# Minibinder edits against Pseudomonas Xaa-Pro aminopeptidase

Target sequence, possibly a single domain: MIQIPKSEYARRRKALMAQMEPDSIAILPAAAVAIRNRDVEHIYRQDSDFQYLSGFPEPEAVVVLIPGREYGEYVLFCRERNPERELWDGLRAGQEGAIRDFGADDAFPINDIDEILPGLIEGRDRVYSAMGSNPEFDRHLMDWINVIRSKAHLGAQPPKEFVALDHLLHDMRLYKSAAEIKVMRSAADISARAHVRAMQACTSSAWKPSWIMSFARAVRRCLPTARSWPRGATVASCITSRTMPFSRMAIWC

Starting binder: DERVRRALDELGNYAREAFREYRRTGEDNFAMSALYLILYVIRAMRKYGIPVPRDVERIHMYLMSQ

Backbone model:
Amino acid sequence: MIQIPKSEYARRRKALMAQMEPDSIAILPAAAVAIRNRDVEHIYRQDSDFQYLSGFPEPEAVVVLIPGREYGEYVLFCRERNPERELWDGLRAGQEGAIRDFGADDAFPINDIDEILPGLIEGRDRVYSAMGSNPEFDRHLMDWINVIRSKAHLGAQPPKEFVALDHLLHDMRLYKSAAEIKVMRSAADISARAHVRAMQACTSSAWKPSWIMSFARAVRRCLPTARSWPRGATVASCITSRTMPFSRMAIWC
Amino acid sequence: DERVRRALDELGNYAREAFREYRRTGEDNFAMSALYLILYVIRAMRKYGIPVPRDVERIHMYLMSQ
């Protein structure tokens, strides 16, 4: 059987991310393990889209793609090494193996996903997911987004759009004539980019240098010159009240 | 431009200080102050193409999960 090289999986991930906006994130889970296994030699069968992008053979894993993240665009959540379980269930890549052997830029234990993924989603307007194909995972995704919503009063921004990832990957697999696909996508991209740029111009003016410096000055006025923070409720109230004019404009626009 | 970078570095340092106080005391208002500042700093850094420091990203992830 021909093994697909790591470079081909990397090419596929880059091709997908090239069609995503910088303010977006793609999230794909591995296939669930079937509890109904009656065969002595039952073999775990990976999800097709997850396999296509990662080549990662283990269950209990999630691929996350984040265009423009400086510390790595490809994040893999996977099982931790566990020598006791691996004696019986087979070797695991672990976080180090995910990076070394499977090309992840960053890797985290799957058991930490609730503590990590909301922060990776926050502030990204668009989520690419295979909505409907894994209802249990869809529920987890909504829970993570609701964590972000619960912090909106502090400025946390939940995603605004959800895009069907499975349709995009299906097209990538079926229509591999790069010239024909580029022509069709370039025309659509030009029209969409013109509209998006007009809206982004308003957002950009809300972050002008004078406003950021005024925000920093407002915070400085609430803090003592001493090394330690004073007792907390008074400082927190001062910070939020003095910065609100500048933070409201950033959110509003 | 260099003034924006210095302002964001200053705000990031305030967020780090608030987070340290949260870890030391367990008081929720320090966590709220740290997260408030972190959310502003990260968004501004992304707008200006300034790399978010690794420890700032990790504080952001930690506080978002609380």
């Amino acid at each position: 059987m021909i093994q697909i090289p790591k470079s081909e999986y990397a090419r596929r991930r880059k091709a997908l991310m090239a069609q995503m906006e910088p303010d977006s994130i793609a999230i794909l889970p591995a296939a669930a393990v079937a509890i109904r296994n009656r065969d002595v030699e039952h073999i775990y069968r990976q999800d097709s889209d997850f396999q296509y992008l990662s080549g990662f053979p283990e269950p209990e894993a999630v691929v996350v793609l984040i265009p423009g993240r400086e510390y790595g665009e490809y994040v893999l959540f996977c099982r931790e090494r566990n020598p006791e379980r691996e004696l019986w269930d087979g070797l695991r890549a672990g976080q180090e193996g995910a990076i070394r052997d499977f090309g992840a830029d960053d890797a985290f234990p799957i058991n930490d996903i609730d503590e990590i993924l909301p922060g990776l989603i926050e502030g990204r307007d668009r989520v690419y997911s295979a909505m409907g194909s894994n209802p249990e995972f869809d529920r987890h995704l909504m829970d993570w987004i609701n964590v972000i919503r619960s912090k909106a009063h502090l400025g946390a921004q939940p995603p605004k759009e959800f895009v069907a990832l499975d349709h995009l990957l299906h097209d990538m697999r079926l229509y591999k004539s790069a010239a024909e696909i580029k022509v069709m996508r370039s025309a659509a991209d030009i029209s969409a980019r013109a509209h998006v740029r007009a809206m982004q111009a308003c957002t950009s003016s809300a972050w002008k240098p004078s406003w950021i410096m005024s925000f920093a000055r407002a915070v400085r006025r609430c803090l003592p010159t001493a090394r330690s923070w004073p007792r907390g409720a008074t400082v927190a109230s001062c910070i939020t009240s003095r910065t609100m004019p500048f933070s409201r404009m950033a959110i509003w626009c | 431009d260099e003034r924006v970078r210095r302002a964001l570095d200053e705000l990031g340092n305030y967020a780090r200080e608030a987070f340290r106080e949260y870890r030391r005391t367990g008081e929720d208002n320090f966590a709220m102050s740290a997260l408030y500042l972190i959310l502003y700093v990260i968004r501004a850094m992304r707008k200006y193409g300034i790399p978010v420091p690794r420890d700032v990203e990790r504080i952001h992830m930690y506080l978002m999960s609380q």

All structures and binding outcomes here were computed, and none was measured.

## Design 1: Arg3Tyr, Glu17Thr, Arg46Gln, Glu57Trp

These edits scored far below the starting design, which remained the running best. In binder helix 3, Trp57 traded a salt bridge with target Arg69 for contact with target Tyr71. In helix 1, Thr17 lost the hydrogen bond to target Trp229. Either loss could have contributed.

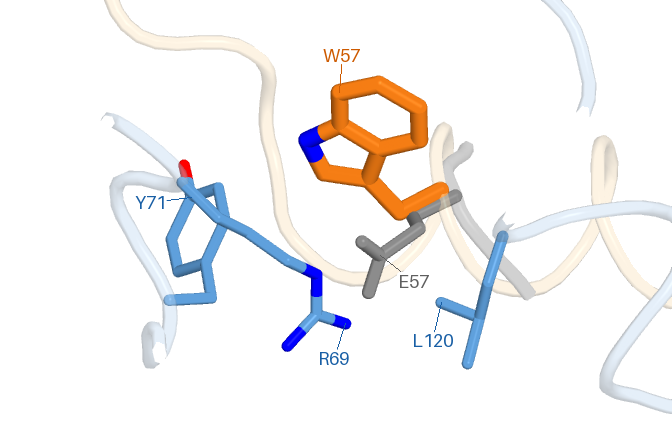
Glu57Trp near target Arg69 and Tyr71, with the old side chain gray, the new one orange and target residues blue. Each close-up shows one of several predicted models, with close polar atoms joined by dashes; the text follows the consensus of the predictions, so the two can differ.

## Design 2: Arg3Ile, Leu11Ile, Arg54Glu

The modelled interaction became much weaker. In helix 1, the β-branched Ile11 no longer reached target Val219. Charge reversal at binder position 54 removed a potential repulsion from target Arg69, but also a salt bridge with target Asp106, perhaps the more valuable effect.

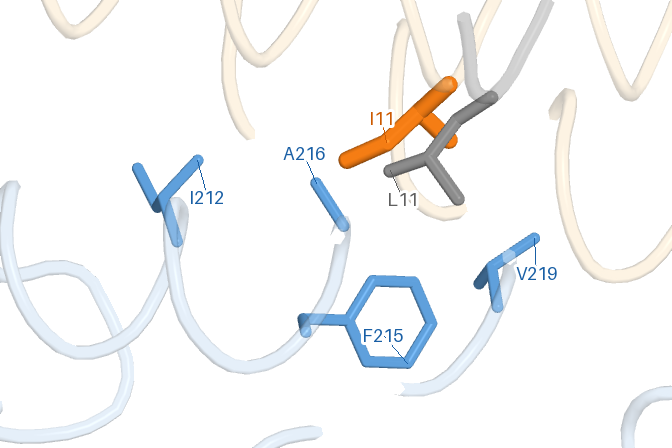
Leu11Ile beside target Phe215, Ala216 and Val219.

## Design 3: Glu27Gln, Ala44Tyr, His60Asn, Gln66Phe

This combination was predicted to be very harmful. Tyr44 in helix 2 added contact with target Ile212, but Asn60 in helix 3 lost histidine's hydrogen bond to target Glu122 and only grazed Gly119. The smaller amide may have fitted that surface poorly.

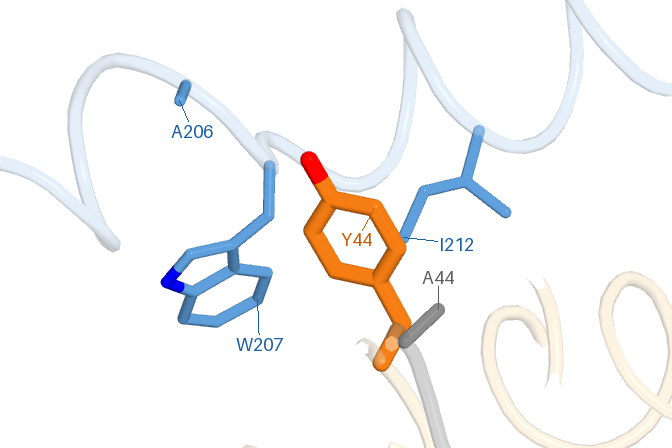
Ala44Tyr beside target Trp207 and Ile212.

## Design 4: Tyr14Phe, Arg46Glu, Arg54Tyr, Glu57Tyr

The design scored far below the running best. Binder Phe14 kept tyrosine's contacts. The new helix 3 tyrosines both lay against target Tyr71, apparently a poor substitute for salt bridges with target Asp106 and Arg69.

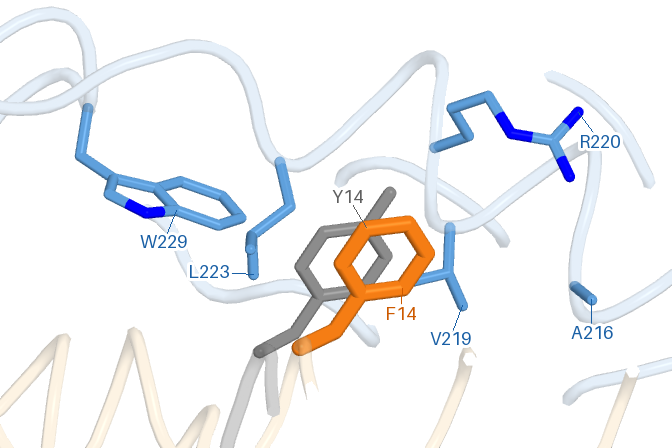
Tyr14Phe beside target Val219, Arg220 and Leu223.

## Design 5: Arg3Asp, Arg43Ile, Arg46Ile, Tyr48Glu

These edits greatly weakened the modelled interaction, and the binder could not be placed reliably. In helix 2, Arg43 had formed a salt bridge with target Glu122, while Tyr48 had covered target Trp207, Pro209 and Ile212. Isoleucine could not supply that charge, and glutamate probably suited the hydrophobic patch poorly.

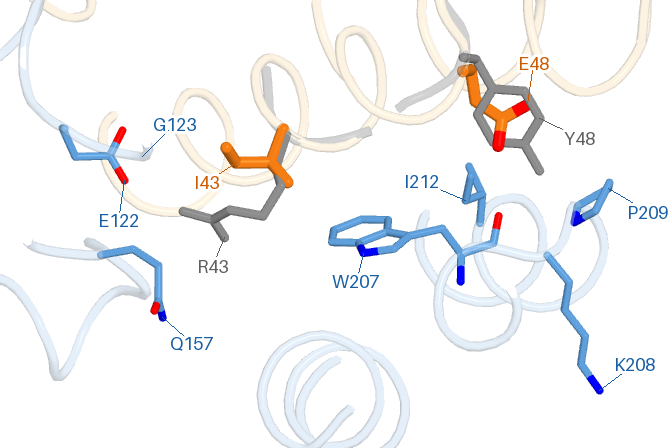
Arg43Ile and Tyr48Glu, laid onto the earlier pose, near target Glu122, Trp207 and Ile212.

## Design 6: Glu10Gln, Leu39Ile, Glu57Asp

This set was predicted to be harmless, scoring about level with the running best, and was not carried forward. Binder Asp57 preserved the salt bridge with target Arg69. Gln10 lost the one with target Arg220, and Ile39 lost contact with target Leu154, suggesting that neither interaction was essential.

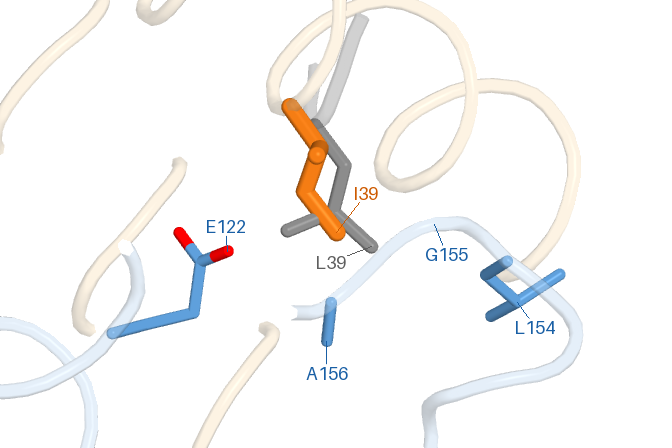
Leu39Ile near target Glu122, Leu154 and Ala156.

## Design 7: Tyr14Phe, Tyr36Ile, Arg43Lys, Glu57Lys

The design scored far below the running best, and its placement was uncertain. Tyr36 in helix 2 had touched target Leu154, Phe215 and Ile239 and hydrogen-bonded to Thr243 and Ser247, a span probably beyond isoleucine. Binder Lys57 also put a positive charge where target Arg69 had paired with an acid.

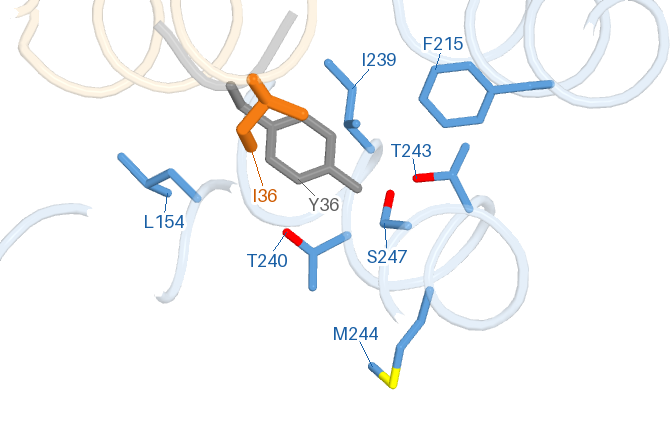
Tyr36Ile near target Phe215, Ile239, Thr243 and Ser247.

## Design 8: Glu10Lys, Tyr40Phe, Ser65Ile

The modelled interaction became stronger, and this design became the running best, carrying all three edits forward. Phe40 in helix 2 retained target Trp207 and Phe215 and added Ile212. Ile65 in helix 3 added target Pro118. Better nonpolar packing plausibly outweighed binder Lys10's loss of the salt bridge with target Arg220, although no edit was tested alone.

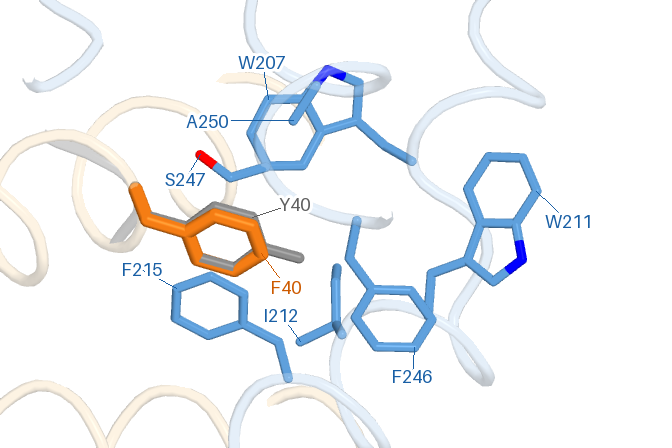
Tyr40Phe among target Trp207, Ile212 and Phe215.

## Design 9: Ala44Leu, Pro51Phe, Ile65Tyr

These edits were predicted to be very harmful and left no dependable binding arrangement. Binder Ala44 had touched target Trp207, loop residue Pro51 had met target Glu70, and Ile65 had rested against target Glu115 and Pro118. Larger side chains may have crowded these sites.

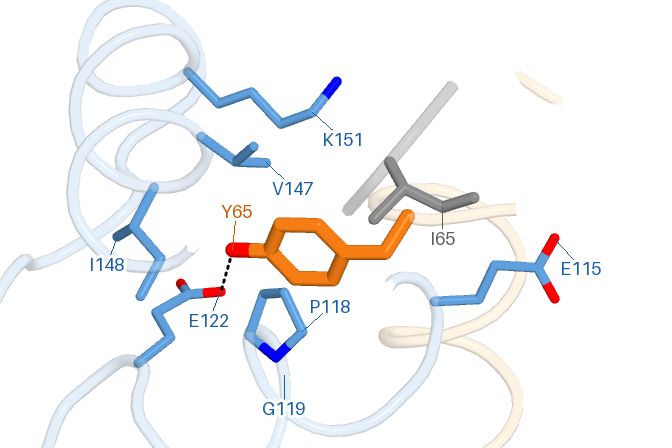
Ile65Tyr near target Glu115 and Pro118.

## Design 10: Asp1Ser, Leu35Asp, Met61Tyr

The modelled interaction weakened sharply. Asp35 in helix 2 gained a salt bridge with target Lys151, and Tyr61 in helix 3 added target Gly119. Placing a charge against hydrophobic target Leu154 may have been costly, but the contacts did not clearly explain the drop.

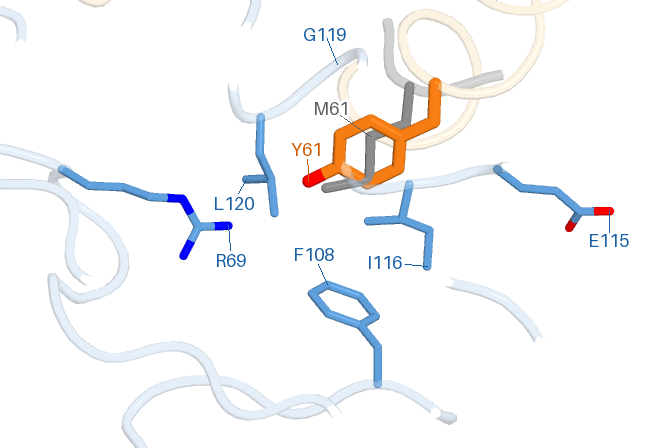
Met61Tyr beside target Ile116, Gly119 and Leu120.

## Design 11: Phe40Ala, Arg43Tyr, Arg54Tyr

This design scored far below the running best. Binder Ala40 lost target Trp207 and Ile212, probably leaving a hydrophobic gap. Tyr43 gained a hydrogen bond to target Thr203 but left Gln157, and binder Tyr54 gave up the salt bridge with target Asp106.

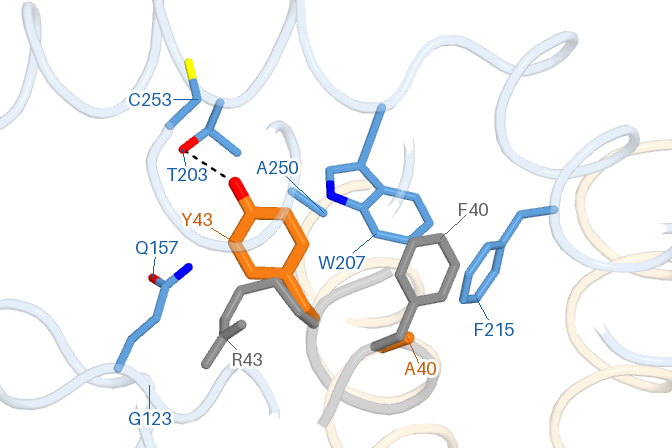
Arg43Tyr and Phe40Ala near target Thr203, Trp207 and Phe215.

## Design 12: Asn29Val, Ser33Lys, Tyr36Leu, Leu37Phe

Together these helix 2 edits were predicted to be very harmful. Leu36 only brushed target Leu154, Phe37 lost leucine's contacts with target Phe215, Val219 and Ile239, and the other two made no persistent contact. This stretch of the helix seemed to have disengaged.

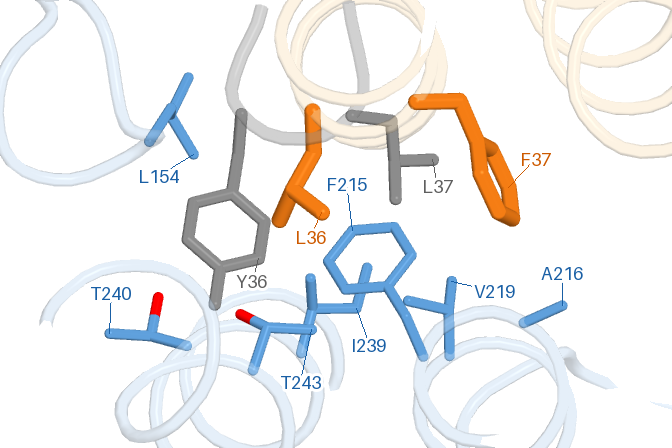
Tyr36Leu and Leu37Phe near target Phe215, Val219 and Ile239.

## Design 13: Leu11Trp, Met32Ile, Leu35Ala, Ile65His

The modelled interaction became much weaker, with no reliable placement. Binder Leu11 had fitted against target Phe215, Ala216 and Val219, where tryptophan may have been too bulky. Binder Ala35 probably offered less cover for target Leu154 than leucine had.

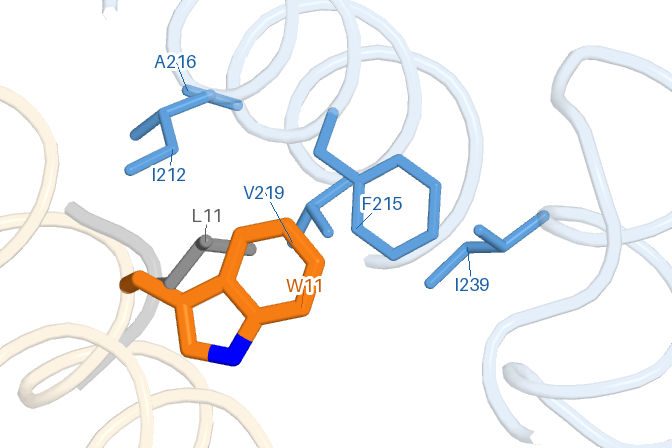
Leu11Trp near target Phe215, Ala216 and Val219.

## Design 14: Tyr36Phe, Arg43Met, Met64Ile

These edits scored far below the running best and left the binder's position unresolved. Phe36 lacked the hydroxyl that had bonded to target Thr243 and Ser247, and Met43 removed the charged group near target Gln157 and Trp207. Ile64 introduced β-branching in helix 3 beside target Ile148. Their effects could not be separated.

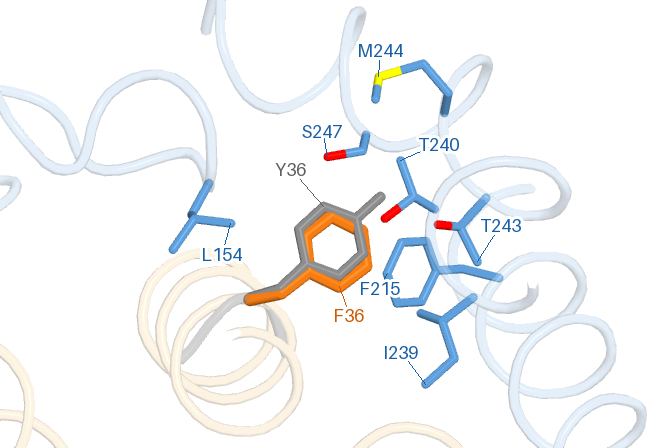
Tyr36Phe, laid onto the earlier pose, near target Thr243 and Ser247.

## Design 15: Tyr14Leu, Ala18Glu, Val52Phe, Met64Leu

This combination was predicted to be helpful and became the running best. In helix 1, Leu14 retained only target Leu223, while Glu18 left target Trp229 and formed a salt bridge with Arg227. The backbone of loop residue Phe52 added a hydrogen bond to target Glu70. Leu64 exchanged target Ile148 and Ala156 for Pro118 and a backbone hydrogen bond to Lys151. The new polar interactions may have contributed jointly.

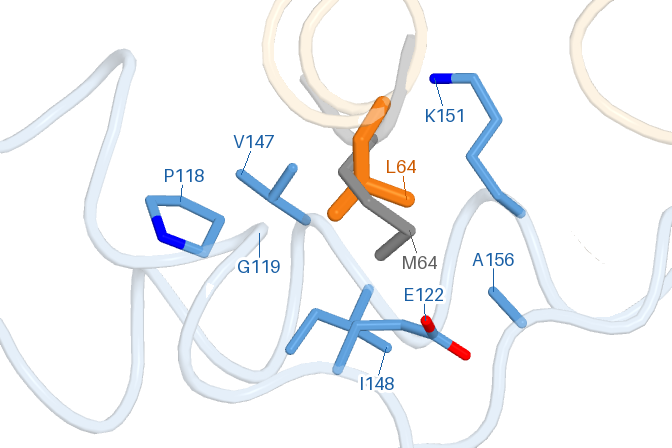
Met64Leu near target Pro118, Glu122 and Lys151.

## What the predictions favored

Design 15 was the best overall and had a confidently predicted interface. It carried Glu10Lys, Tyr14Leu, Ala18Glu, Tyr40Phe, Val52Phe, Met64Leu and Ser65Ile.

Final binder: DERVRRALDKLGNLAREEFREYRRTGEDNFAMSALYLILFVIRAMRKYGIPFPRDVERIHMYLLIQ

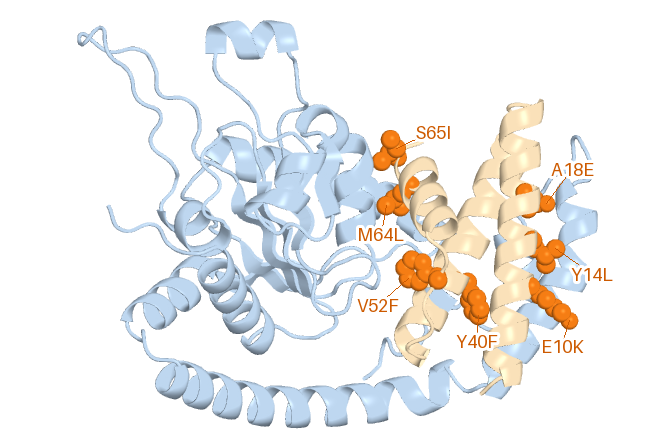
The final complex, with the target pale blue, the binder pale orange and side chains that differ from the start as orange spheres.

Because edits came in groups, individual preferences remained inferences. The predictions favored a hydrophobic core of binder Leu11, Tyr36, Leu37, Phe40 and Tyr48 over target Trp207, Ile212, Phe215, Val219 and Ile239. They also favored binder Leu35 against target Leu154, and aliphatic residues at binder positions 64 and 65 beside target Pro118.

Around this core, they favored binder Arg43 and His60 near target Glu122, Arg54 near target Asp106, and acids at binder positions 57 and 18 facing target Arg69 and Arg227, respectively. The salt bridge to target Arg220 appeared dispensable.

Every design that replaced binder Tyr36 or Arg43 scored far lower, although Tyr36's side-chain hydrogen bonds were absent from the final model. The predictions also argued against enlarging binder Ala44, shrinking Phe40, replacing Leu11 or Leu35, and giving up the helix 3 salt bridges for aromatic contacts or reversed charges.